User: The target is the SOUL heme-binding protein from Rhodobacter capsulatus: MTIEEPKFTLALKDGAFELRDYAPMVVAEVTVTGDQQAAGRRGFRRLAGYIFGANARREKIAMTAPVTQTPGAGDWLVRFTMPGRLALADLPQPDGADVILRAVPAARLAVWRFSGLTGEAKVAAEMARLMSSLKTRGLVPTGPASIARYDPPWIPWFLRRNEVMCPVAVPA

The starting antibody Fv, numbered sequentially along each chain, is: VH: EVQLVESGGGLVQPGGSLRLSCAASGFTVSKNFMSWVRQAPGKGLEWVSVISKRGNTHYADSVKGRFTISRHNSKNTLYLQMNSLRAEDTAVYYCARILLPFDVWGQGTTVTVSS VL: DIVMTQSPSFLSASVGDRVTITCRASQGDGRDSLAWYQQKPGKAPKLLIYAVDFLQSGVPSRFSGSGSGTEFTLTISSLQPEDFATYYCQQVDKYSAWTFGQGTKLEIK

Computed backbone of the complex, before any changes:
Amino acid sequence: MTIEEPKFTLALKDGAFELRDYAPMVVAEVTVTGDQQAAGRRGFRRLAGYIFGANARREKIAMTAPVTQTPGAGDWLVRFTMPGRLALADLPQPDGADVILRAVPAARLAVWRFSGLTGEAKVAAEMARLMSSLKTRGLVPTGPASIARYDPPWIPWFLRRNEVMCPVAVPA
Amino acid sequence: EVQLVESGGGLVQPGGSLRLSCAASGFTVSKNFMSWVRQAPGKGLEWVSVISKRGNTHYADSVKGRFTISRHNSKNTLYLQMNSLRAEDTAVYYCARILLPFDVWGQGTTVTVSS
Amino acid sequence: DIVMTQSPSFLSASVGDRVTITCRASQGDGRDSLAWYQQKPGKAPKLLIYAVDFLQSGVPSRFSGSGSGTEFTLTISSLQPEDFATYYCQQVDKYSAWTFGQGTKLEIK
């Protein structure tokens, strides 16, 4: 058994930078307040509850990676991607109104890979590297950058895989 | 059915070596975090070593430089090479998968280090 | 290193009793990754609860977990004969990947 990741086609790879064309996917998402660390933790716990049985069918859903965290207007959007075999209609209704199930269209994402901690200073530095790479390559952001964490909280920091990701325009 | 089966334990003198094996079925060793955890007689659980999905390894301070965790992907098997064994290494050694912390355990293999 | 201290170390109780075991960490992991394991004599540990309060598949609902930060609790609401075992808490440790509590032995009164 393997932790599933969203499918993509690699368009470009240059060191830590990648450009990826992601297939459509289904997500469970929640909007939470607080600083980056608190929001990430609370968002993870809320979505983990849903996939571990806090839903209408008391159904356990396989965990996937990564968990993404995107800044909003004074809050954070945290997302789990649902297993690829499950369509939106296959998913049980969440307990409570805060967890939203949603279809997400195919997208091109620029990615910067890194390891270790995801504290605010580290994330800011890695996002600056991603944004600098976009400028150098003439790529146009179409939304805010996200943190992508590939390992759950019970994995020690020195074993973790992380990325920062930014949606970019597809050429006309 | 997911299962882990350890082997290779035994009686060894101080300074000796042993290699423990852990055969996995129902899942792929190289796609998971895998770990060794030990339990000395009458004592609690002590984490020993981990190998990540990407092949990175880490060790408890008590075994660093003496123990090596490894895997053989085509045999779907995890190993622990134990060198320079000491009396305090006497324990039952468990192999474990880490998906939800330690969610799958073998039944253990006993290592006794005694002169 | 982070030290995990369980309280009590030993408990004698009767079938039907409500049992509470406490685990205290010398330092929190900042993400509440605490897990609980059950171990019967001669057997491997078995995961009961992960991430503080999520029950593993097949674990009876009489088991529950709670807590945050540095203090966590395992509760058995109505003790059954098969629950007599040793219980361990476990947390992620920034110095040594994972650390276990010393264990709590639960015996029949």
């Amino acid at each position: 058994m393997t932790i599933e990741e969203p499918k993509f086609t690699l368009a470009l790879k240059d060191g830590a930078f990648e450009l990826r064309d992601y297939a459509p996917m289904v997500v469970a998402e929640v909007t939470v307040t607080g600083d980056q660390q608190a929001a990430g933790r609370r968002g993870f716990r809320r979505l983990a509850g849903y996939i571990f049985g806090a839903n209408a069918r008391r159904e356990k859903i396989a965990m996937t990676a990564p968990v993404t965290q995107t800044p909003g207007a004074g809050d954070w959007l945290v997302r789990f991607t649902m297993p690829g075999r499950l369509a939106l209609a296959d998913l049980p209704q969440p307990d409570g109104a805060d967890v939203i199930l949603r279809a997400v269209p195919a997208a091109r994402l620029a990615v910067w890979r890194f390891s270790g901690l995801t504290g605010e200073a580290k994330v800011a530095a890695e996002m600056a590297r991603l944004m600098s790479s976009l400028k150098t390559r003439g790529l146009v952001p179409t939304g805010p950058a996200s943190i992508a964490r590939y390992d759950p909280p019970w994995i020690p920091w020195f074993l973790r895989r992380n990325e920062v990701m930014c949606p970019v325009a597809v050429p006309a | 059915e997911v299962q882990l089966v350890e082997s290779g334990g035994g009686l060894v003198q101080p300074g000796g070596s042993l290699r423990l094996s852990c055969a996995a079925s129902g899942f792929t060793v190289s796609k998971n975090f895998m770990s060794w955890v030990r339990q000395a007689p009458g004592k609690g659980l002590e984490w020993v070593s981990v190998i990540s999905k990407r092949g990175n390894t880490h060790y408890a301070d008590s075994v660093k430089g003496r123990f090596t965790i490894s895997r053989h992907n085509s045999k779907n098997t995890l190993y622990l090479q134990m060198n320079s064994l000491r009396a305090e290494d006497t324990a039952v050694y468990y192999c474990a998968r880490i998906l939800l912390p330690f969610d799958v355990w073998g039944q253990g293999t006993t290592v006794t280090v005694s002169s | 290193d982070i030290v995990m201290t369980q309280s009590p170390s030993f408990l004698s109780a009767s079938v039907g009793d409500r049992v509470t075991i406490t685990c205290r960490a010398s330092q929190g992991d900042g993400r509440d990754s605490l897990a609980w394991y059950q171990q019967k004599p001669g057997k491997a540990p078995k995961l009961l609860i992960y991430a503080v309060d999520f029950l593993q598949s097949g674990v009876p609902s009489r088991f529950s977990g709670s807590g945050s930060g540095t203090e966590f609790t395992l509760t058995i609401s109505s003790l059954q004969p098969e629950d007599f075992a040793t219980y361990y808490c476990q947390q992620v440790d920034k110095y040594s990947a994972w650390t276990f509590g010393q264990g709590t032995k639960l015996e029949i009164k």

Model: All structures here, and all verdicts on whether binding rises, falls or holds, are computed rather than measured.

User: Would heavy G26P + heavy F27L + light Y50R bind the target more weakly than the starting design, or more strongly?

Model: Far more weakly, by prediction, so the starting design remains the reference, meaning the best so far. Light Y50 lies against target F52 and W154, whereas arginine keeps only F52, and heavy L100 and light A51 also lose their packing on W154. Heavy L27 only grazes target M1, which the phenylalanine covers, and heavy position 26 stays marginal. Disturbed aromatic packing is a plausible cause.

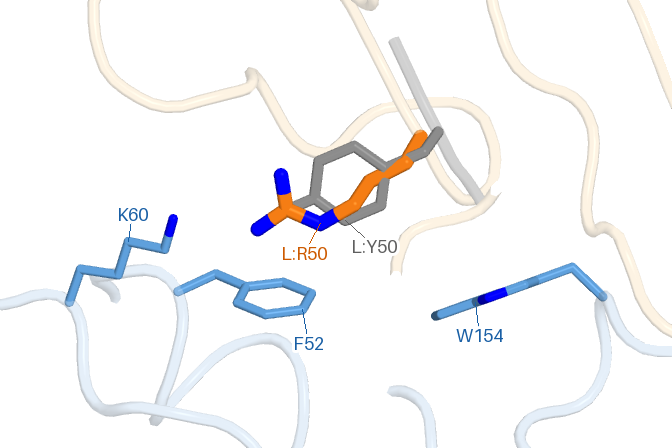
Light Y50R near target F52, K60 and W154, with the old side chain gray, the new one orange and target residues blue. These views use one predicted model apiece and draw its polar contacts as dashes; the discussion ignores those that don't recur across predictions.

User: Is heavy H58M + light R31S + light V92I expected to keep, gain or lose binding?

Model: It is expected to keep it, and the reference stands. Heavy M58 adds target L159 to its contact with F158, but heavy V50 loses L159. Light S31 still touches target P153 without putting a positive charge beside R160, while light I92 retains target W154 and gives up P156. These small trades may cancel.

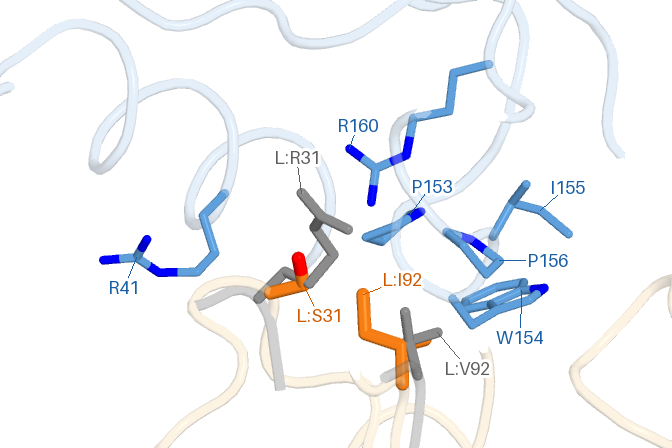
Light V92I and light R31S near target P153, W154, P156 and R160.

User: With light R31P + light D53S, would the binder hold the target more firmly?

Model: No, about as firmly in the model, so neither is adopted at this step. Proline drops the arginine's contacts with target P153 and R160, along with the possible repulsion from R160. Serine replaces a salt bridge to target R45 with a hydrogen bond, suggesting that a neutral polar partner can serve there.

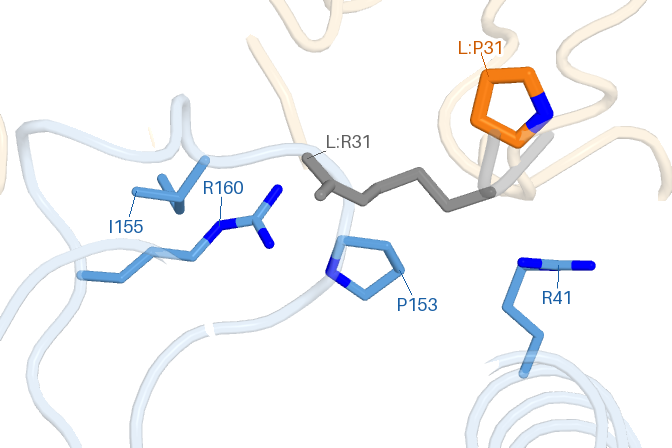
Light R31P near target R41, P153 and R160.

User: Would light R31K + light S33T + light W98L bind more weakly than the reference, or more strongly?

Model: More weakly, the prediction says. Light W98 hydrogen-bonds to the backbone of target W154 and rests on I155 and P156; leucine has no side-chain donor and keeps only P156. Light K31 leaves target P153 and R160 to brush R41, while light T33 touches target P153 as well as W154. Losing the tryptophan's bond and broad ring may explain the decline.

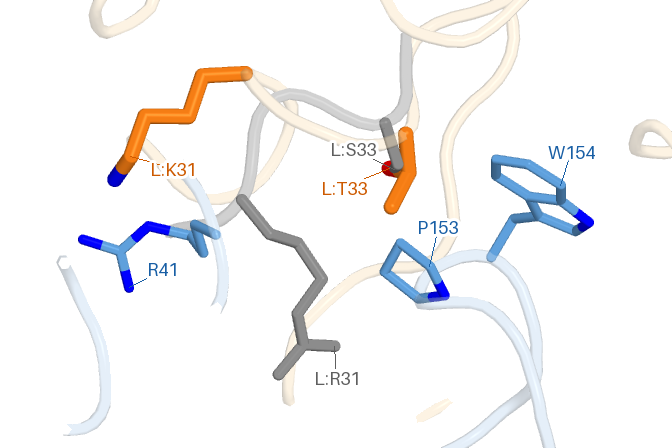
Light R31K and light S33T near target R41, P153 and W154, with the old binder laid onto the new pose.

User: Should I expect heavy L99F + light D32N + light D53S to keep, gain or lose binding?

Model: A gain is predicted, and all three substitutions enter the reference. In CDR-H3, heavy F99 keeps the leucine's contact with target I3 and its backbone bond to W154, and the larger ring also reaches the hydrophobic M1 and M63. In CDR-L1, light D32 hardly meets target R45, but asparagine bonds to the target's R41 backbone and nestles against F44, R45 and P153. Light S53 again swaps the salt bridge to target R45 for a hydrogen bond. The added packing probably helps, though no single substitution can take the credit.

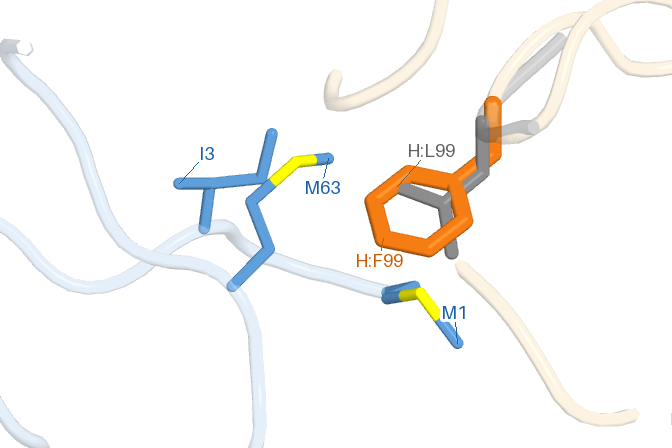
Heavy L99F near target M1, I3 and M63.

User: Would heavy S52N + light S33R give this new reference a firmer hold?

Model: No, a far looser one is predicted. Heavy position 52 skims target L159 either way. Light S33 sits against target W154, whereas arginine moves onto P153, bonds to its backbone and approaches R160. The lost tryptophan contact and the neighboring positive charges may outweigh that new bond.

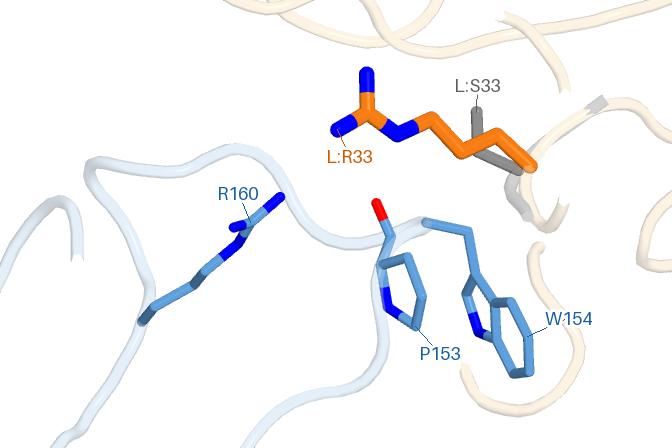
Light S33R near target P153, W154 and R160.

User: Would heavy N56Q + light V52L bind more weakly or more strongly?

Model: More strongly, as modelled, and both are carried into the reference. In CDR-L2, light V52 scarcely reaches target R45, while the longer leucine lies against it. Arginine has a nonpolar stem that can suit such a neighbor. Heavy Q56 gains a faint touch on target F158 and L159, where asparagine has no lasting contact. Extra reach at either site could account for the improvement.

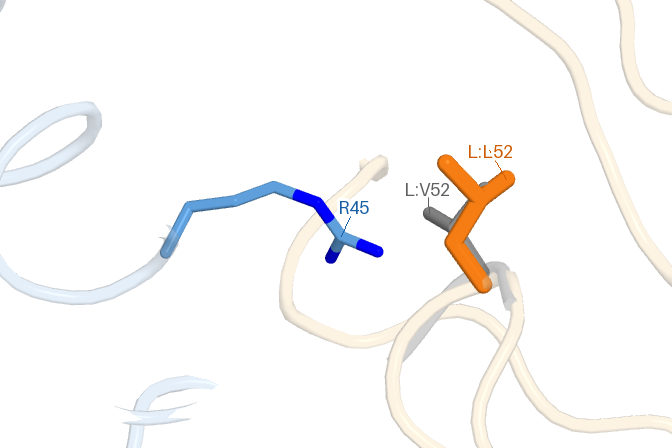
Light V52L beside target R45.

User: Is heavy K31Q + light S96V likely to keep, gain or lose binding?

Model: It is predicted to keep it, leaving the reference unchanged. Heavy K31 only brushes target M1 and T2, while glutamine packs against T2 and hydrogen-bonds to it. Light V96 loses the serine's slight contact with target P156 and W157. The new bond brings no evident net benefit.

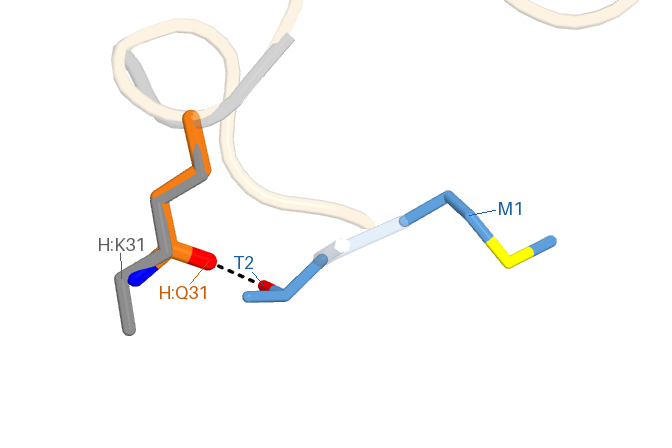
Heavy K31Q near target M1 and T2.

User: Given heavy I98R + light N32G + light L52V, would the binder hold on more firmly?

Model: No, far less firmly by prediction, and its placement is too uncertain to describe new contacts. Glycine removes the light N32 side chain from among target R41, F44, R45 and P153, and valine shortens light L52 beside R45. Heavy I98R introduces charge at a position bordering target I155. Any of these could contribute.

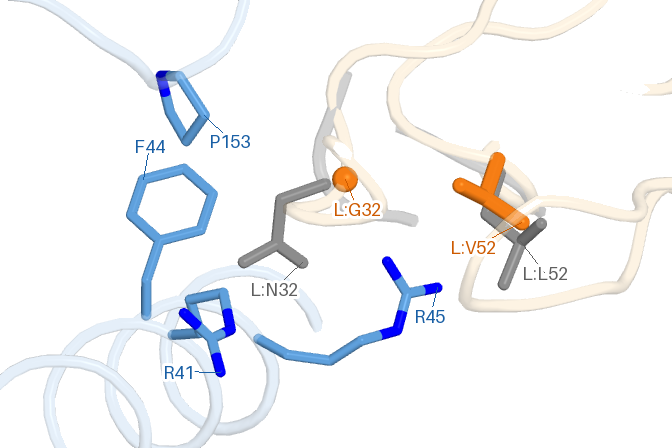
Light N32G and light L52V near target R41, F44, R45 and P153, with the variant laid onto the earlier design's pose.

User: Would heavy I98T + light S33G + light S57L weaken binding or strengthen it?

Model: It is expected to weaken it greatly. Without a side chain, light G33 retains little of the serine's contact with target W154, and light N32 also comes off target F44. Heavy position 98 still just grazes target I155, as light position 57 does target K60. Looser packing may matter, but the contacts say little about those two substitutions.

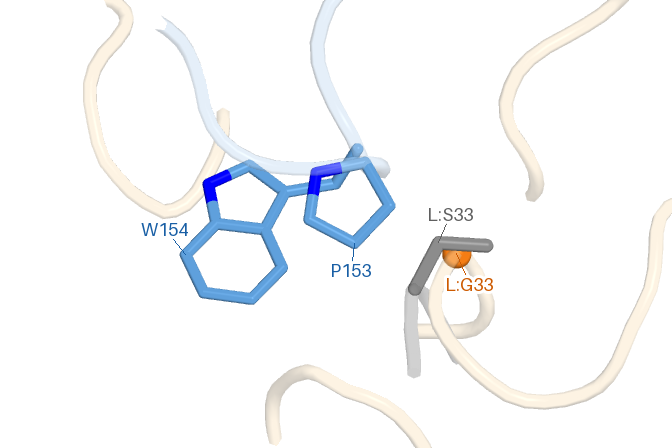
Light S33G near target P153 and W154.

User: Does heavy I98T + light S53N + light S57L keep, gain or lose binding?

Model: It loses a great deal in the prediction. The substituted residues' contacts do not explain this: light N53 bonds to target R45 as serine does, and the other two remain peripheral. Elsewhere, heavy F99 loses target M63, light D29 its salt bridge to target R41, and light N32 its bond to that residue's backbone. Heavy I98T and light S57L also appear in the previous step, which casts suspicion on them without separating them.

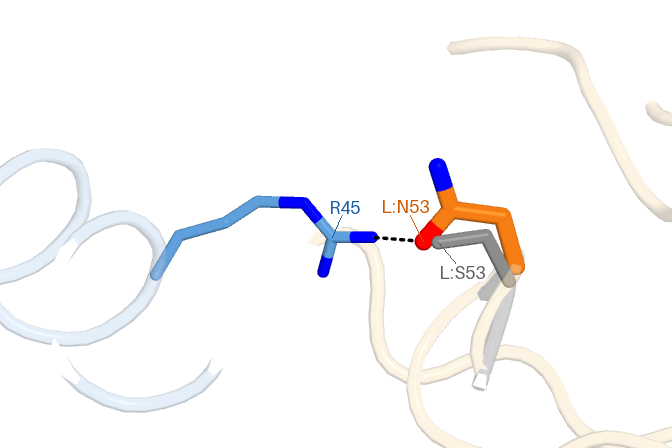
Light S53N beside target R45.

User: With heavy K53I + light N32M + light L52Y, would the grip be firmer?

Model: No, the computed grip is much weaker. Light M32 fits against target R41, F44 and P153 but lacks the asparagine's hydrogen bonds to R41 and R45. Light Y52 meets target R45 as leucine does, and heavy I53 loses a glancing contact with target I3. The light D29 salt bridge and the heavy F99 contact with target M63 also go. Packing alone seems a poor replacement for polar bonds near these arginines.

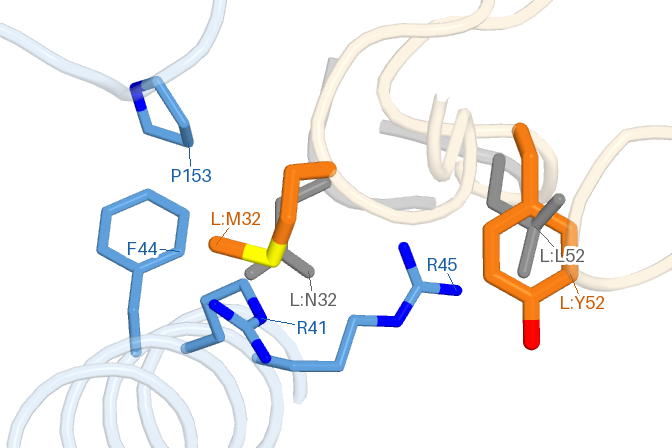
Light N32M and light L52Y near target R41, F44, R45 and P153.

User: Would heavy K31Q + light S53W bind more weakly than the reference, or more strongly?

Model: Much more weakly, according to the model. Heavy Q31 bonds to target T2 just as in its earlier, neutral step, so light S53W is the likelier cause. Tryptophan leans on target R45 without the serine's hydrogen bond, and light D29 and light N32 lose their bonds to target R41. Its bulk may unsettle the neighboring loop.

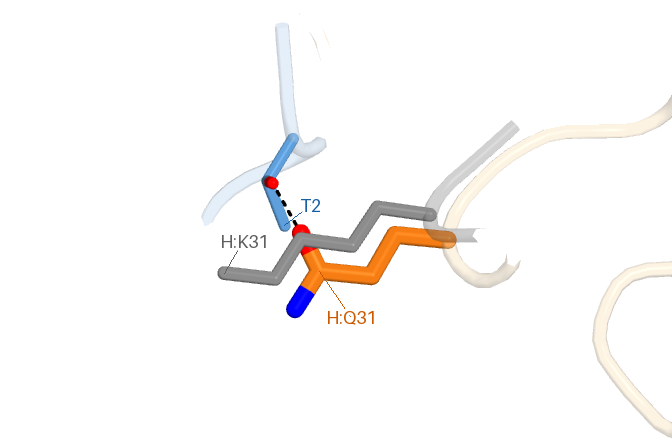
Heavy K31Q beside target T2.

User: Is heavy P101R + light F54H + light K94S expected to keep, gain or lose binding?

Model: A large loss is expected, with no reliable bound structure to explain it. In the reference, heavy P101 rests on target W154, light F54 spans target R45, A48, G49 and F52, and light K94 touches target L117. Charged or smaller polar replacements plausibly suit these largely nonpolar contacts less well.

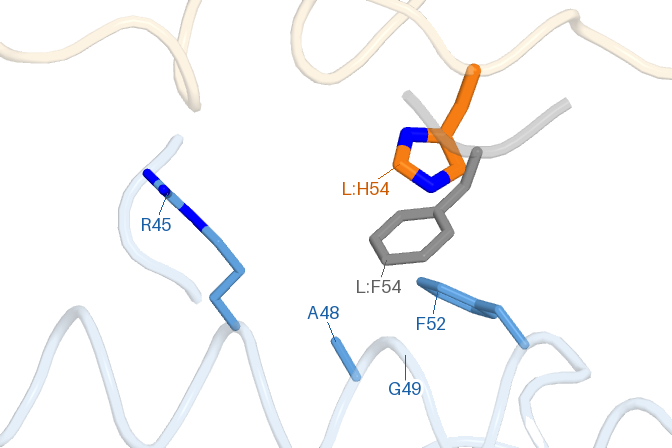
Light F54H near target R45, A48, G49 and F52.

User: Would a binder carrying heavy F33P + light N32D hold on more firmly?

Model: No, about as firmly by prediction, so the reference stays. Proline gives up the contacts of heavy F33 with target I155 and L159. Light D32 keeps target P153, loses F44 and exchanges the asparagine's hydrogen bonds for salt bridges to R41 and R45, perhaps offsetting the lost packing. The same aspartate forms neither bridge in the starting design, so its surroundings appear to matter.

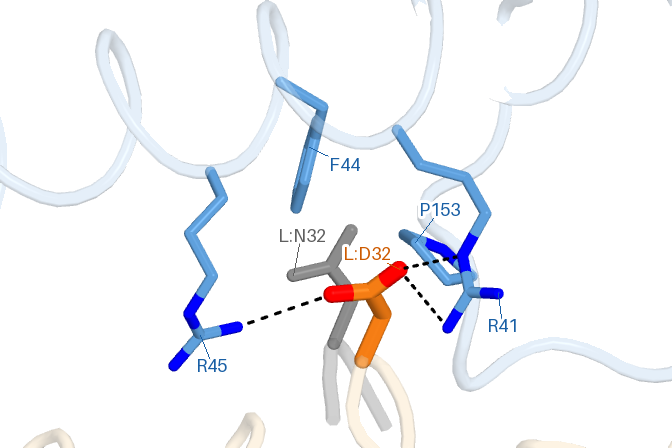
Light N32D near target R41, F44, R45 and P153.

User: Would light D29L + light F54Y make binding weaker or stronger?

Model: Far weaker, as computed. Light L29 cannot form the aspartate's salt bridge to target R41 and finds no stable contact instead. Light Y54 keeps target R45, G49 and F52 and bonds to the G49 backbone, but loses A48. Either the missing charge pair or a poorer ring fit could be responsible.

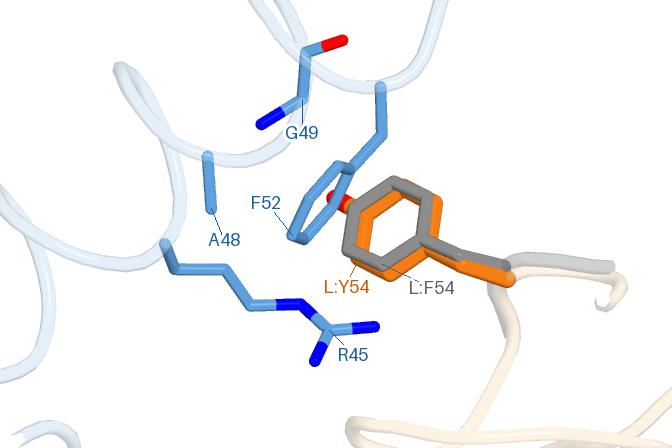
Light F54Y near target R45, A48, G49 and F52.

User: Should heavy R54Y + heavy P101G keep, gain or lose binding?

Model: It is predicted to lose heavily. Heavy Y54 removes a positive charge near target R161, packs against it and hydrogen-bonds to D151, which looks favorable. Heavy G101, however, has little of the proline's contact with target W154 and may make CDR-H3 more flexible. Heavy F99 also leaves target M63, and light D29 and light N32 lose their bonds to target R41. Those losses appear to dominate.

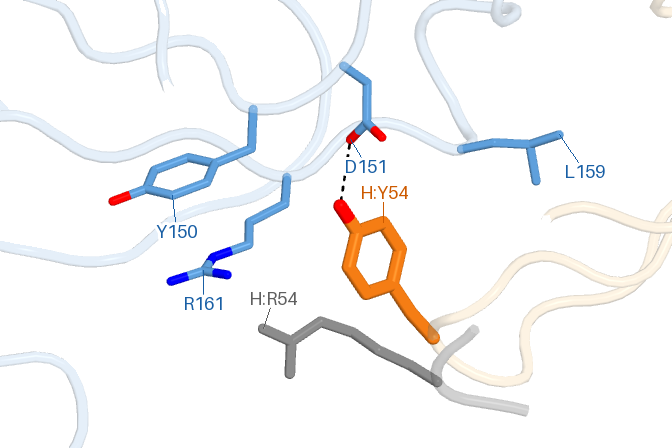
Heavy R54Y near target D151, L159 and R161.

User: Which design is best overall?

Model: The one with heavy N56Q + heavy L99F + light D32N + light V52L + light D53S. Its predicted binding is far better than the starting design's, and its interface is modelled with confidence. Its sequence is: VH: EVQLVESGGGLVQPGGSLRLSCAASGFTVSKNFMSWVRQAPGKGLEWVSVISKRGQTHYADSVKGRFTISRHNSKNTLYLQMNSLRAEDTAVYYCARIFLPFDVWGQGTTVTVSS VL: DIVMTQSPSFLSASVGDRVTITCRASQGDGRNSLAWYQQKPGKAPKLLIYALSFLQSGVPSRFSGSGSGTEFTLTISSLQPEDFATYYCQQVDKYSAWTFGQGTKLEIK

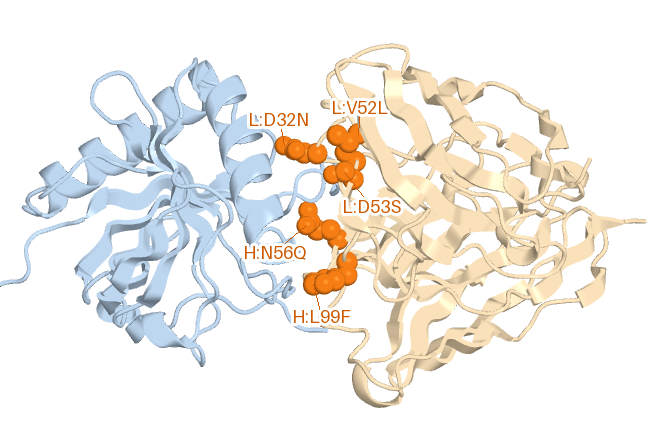
The whole final complex, with the target pale blue, the binder pale orange and side chains that differ from the start as orange spheres.

User: What does this target want from a binder?

Model: The predictions favor close packing around target W154, from a small serine at light 33, leucine at heavy 100, proline at heavy 101 and a hydrogen-bonding tryptophan at light 98. They also favor aromatic rings on the hydrophobic patches: light Y50 and light F54 at target F52, and heavy F99 across target M1, I3 and M63.

Along the target helix bearing R41 and R45, they favor an acid at light 29, asparagine or possibly aspartate at light 32, leucine at light 52 and a small polar residue at light 53.

They disfavor arginine at light 33 or 50, bulk at light 53, nonpolar replacements at light 29 or 32, and the tested replacements of heavy I98 and heavy P101. Because every step combines substitutions, these preferences are inferences. Throughout, a new hydrogen bond tends not to improve predicted binding when the contacts around target W154 or R41 give way.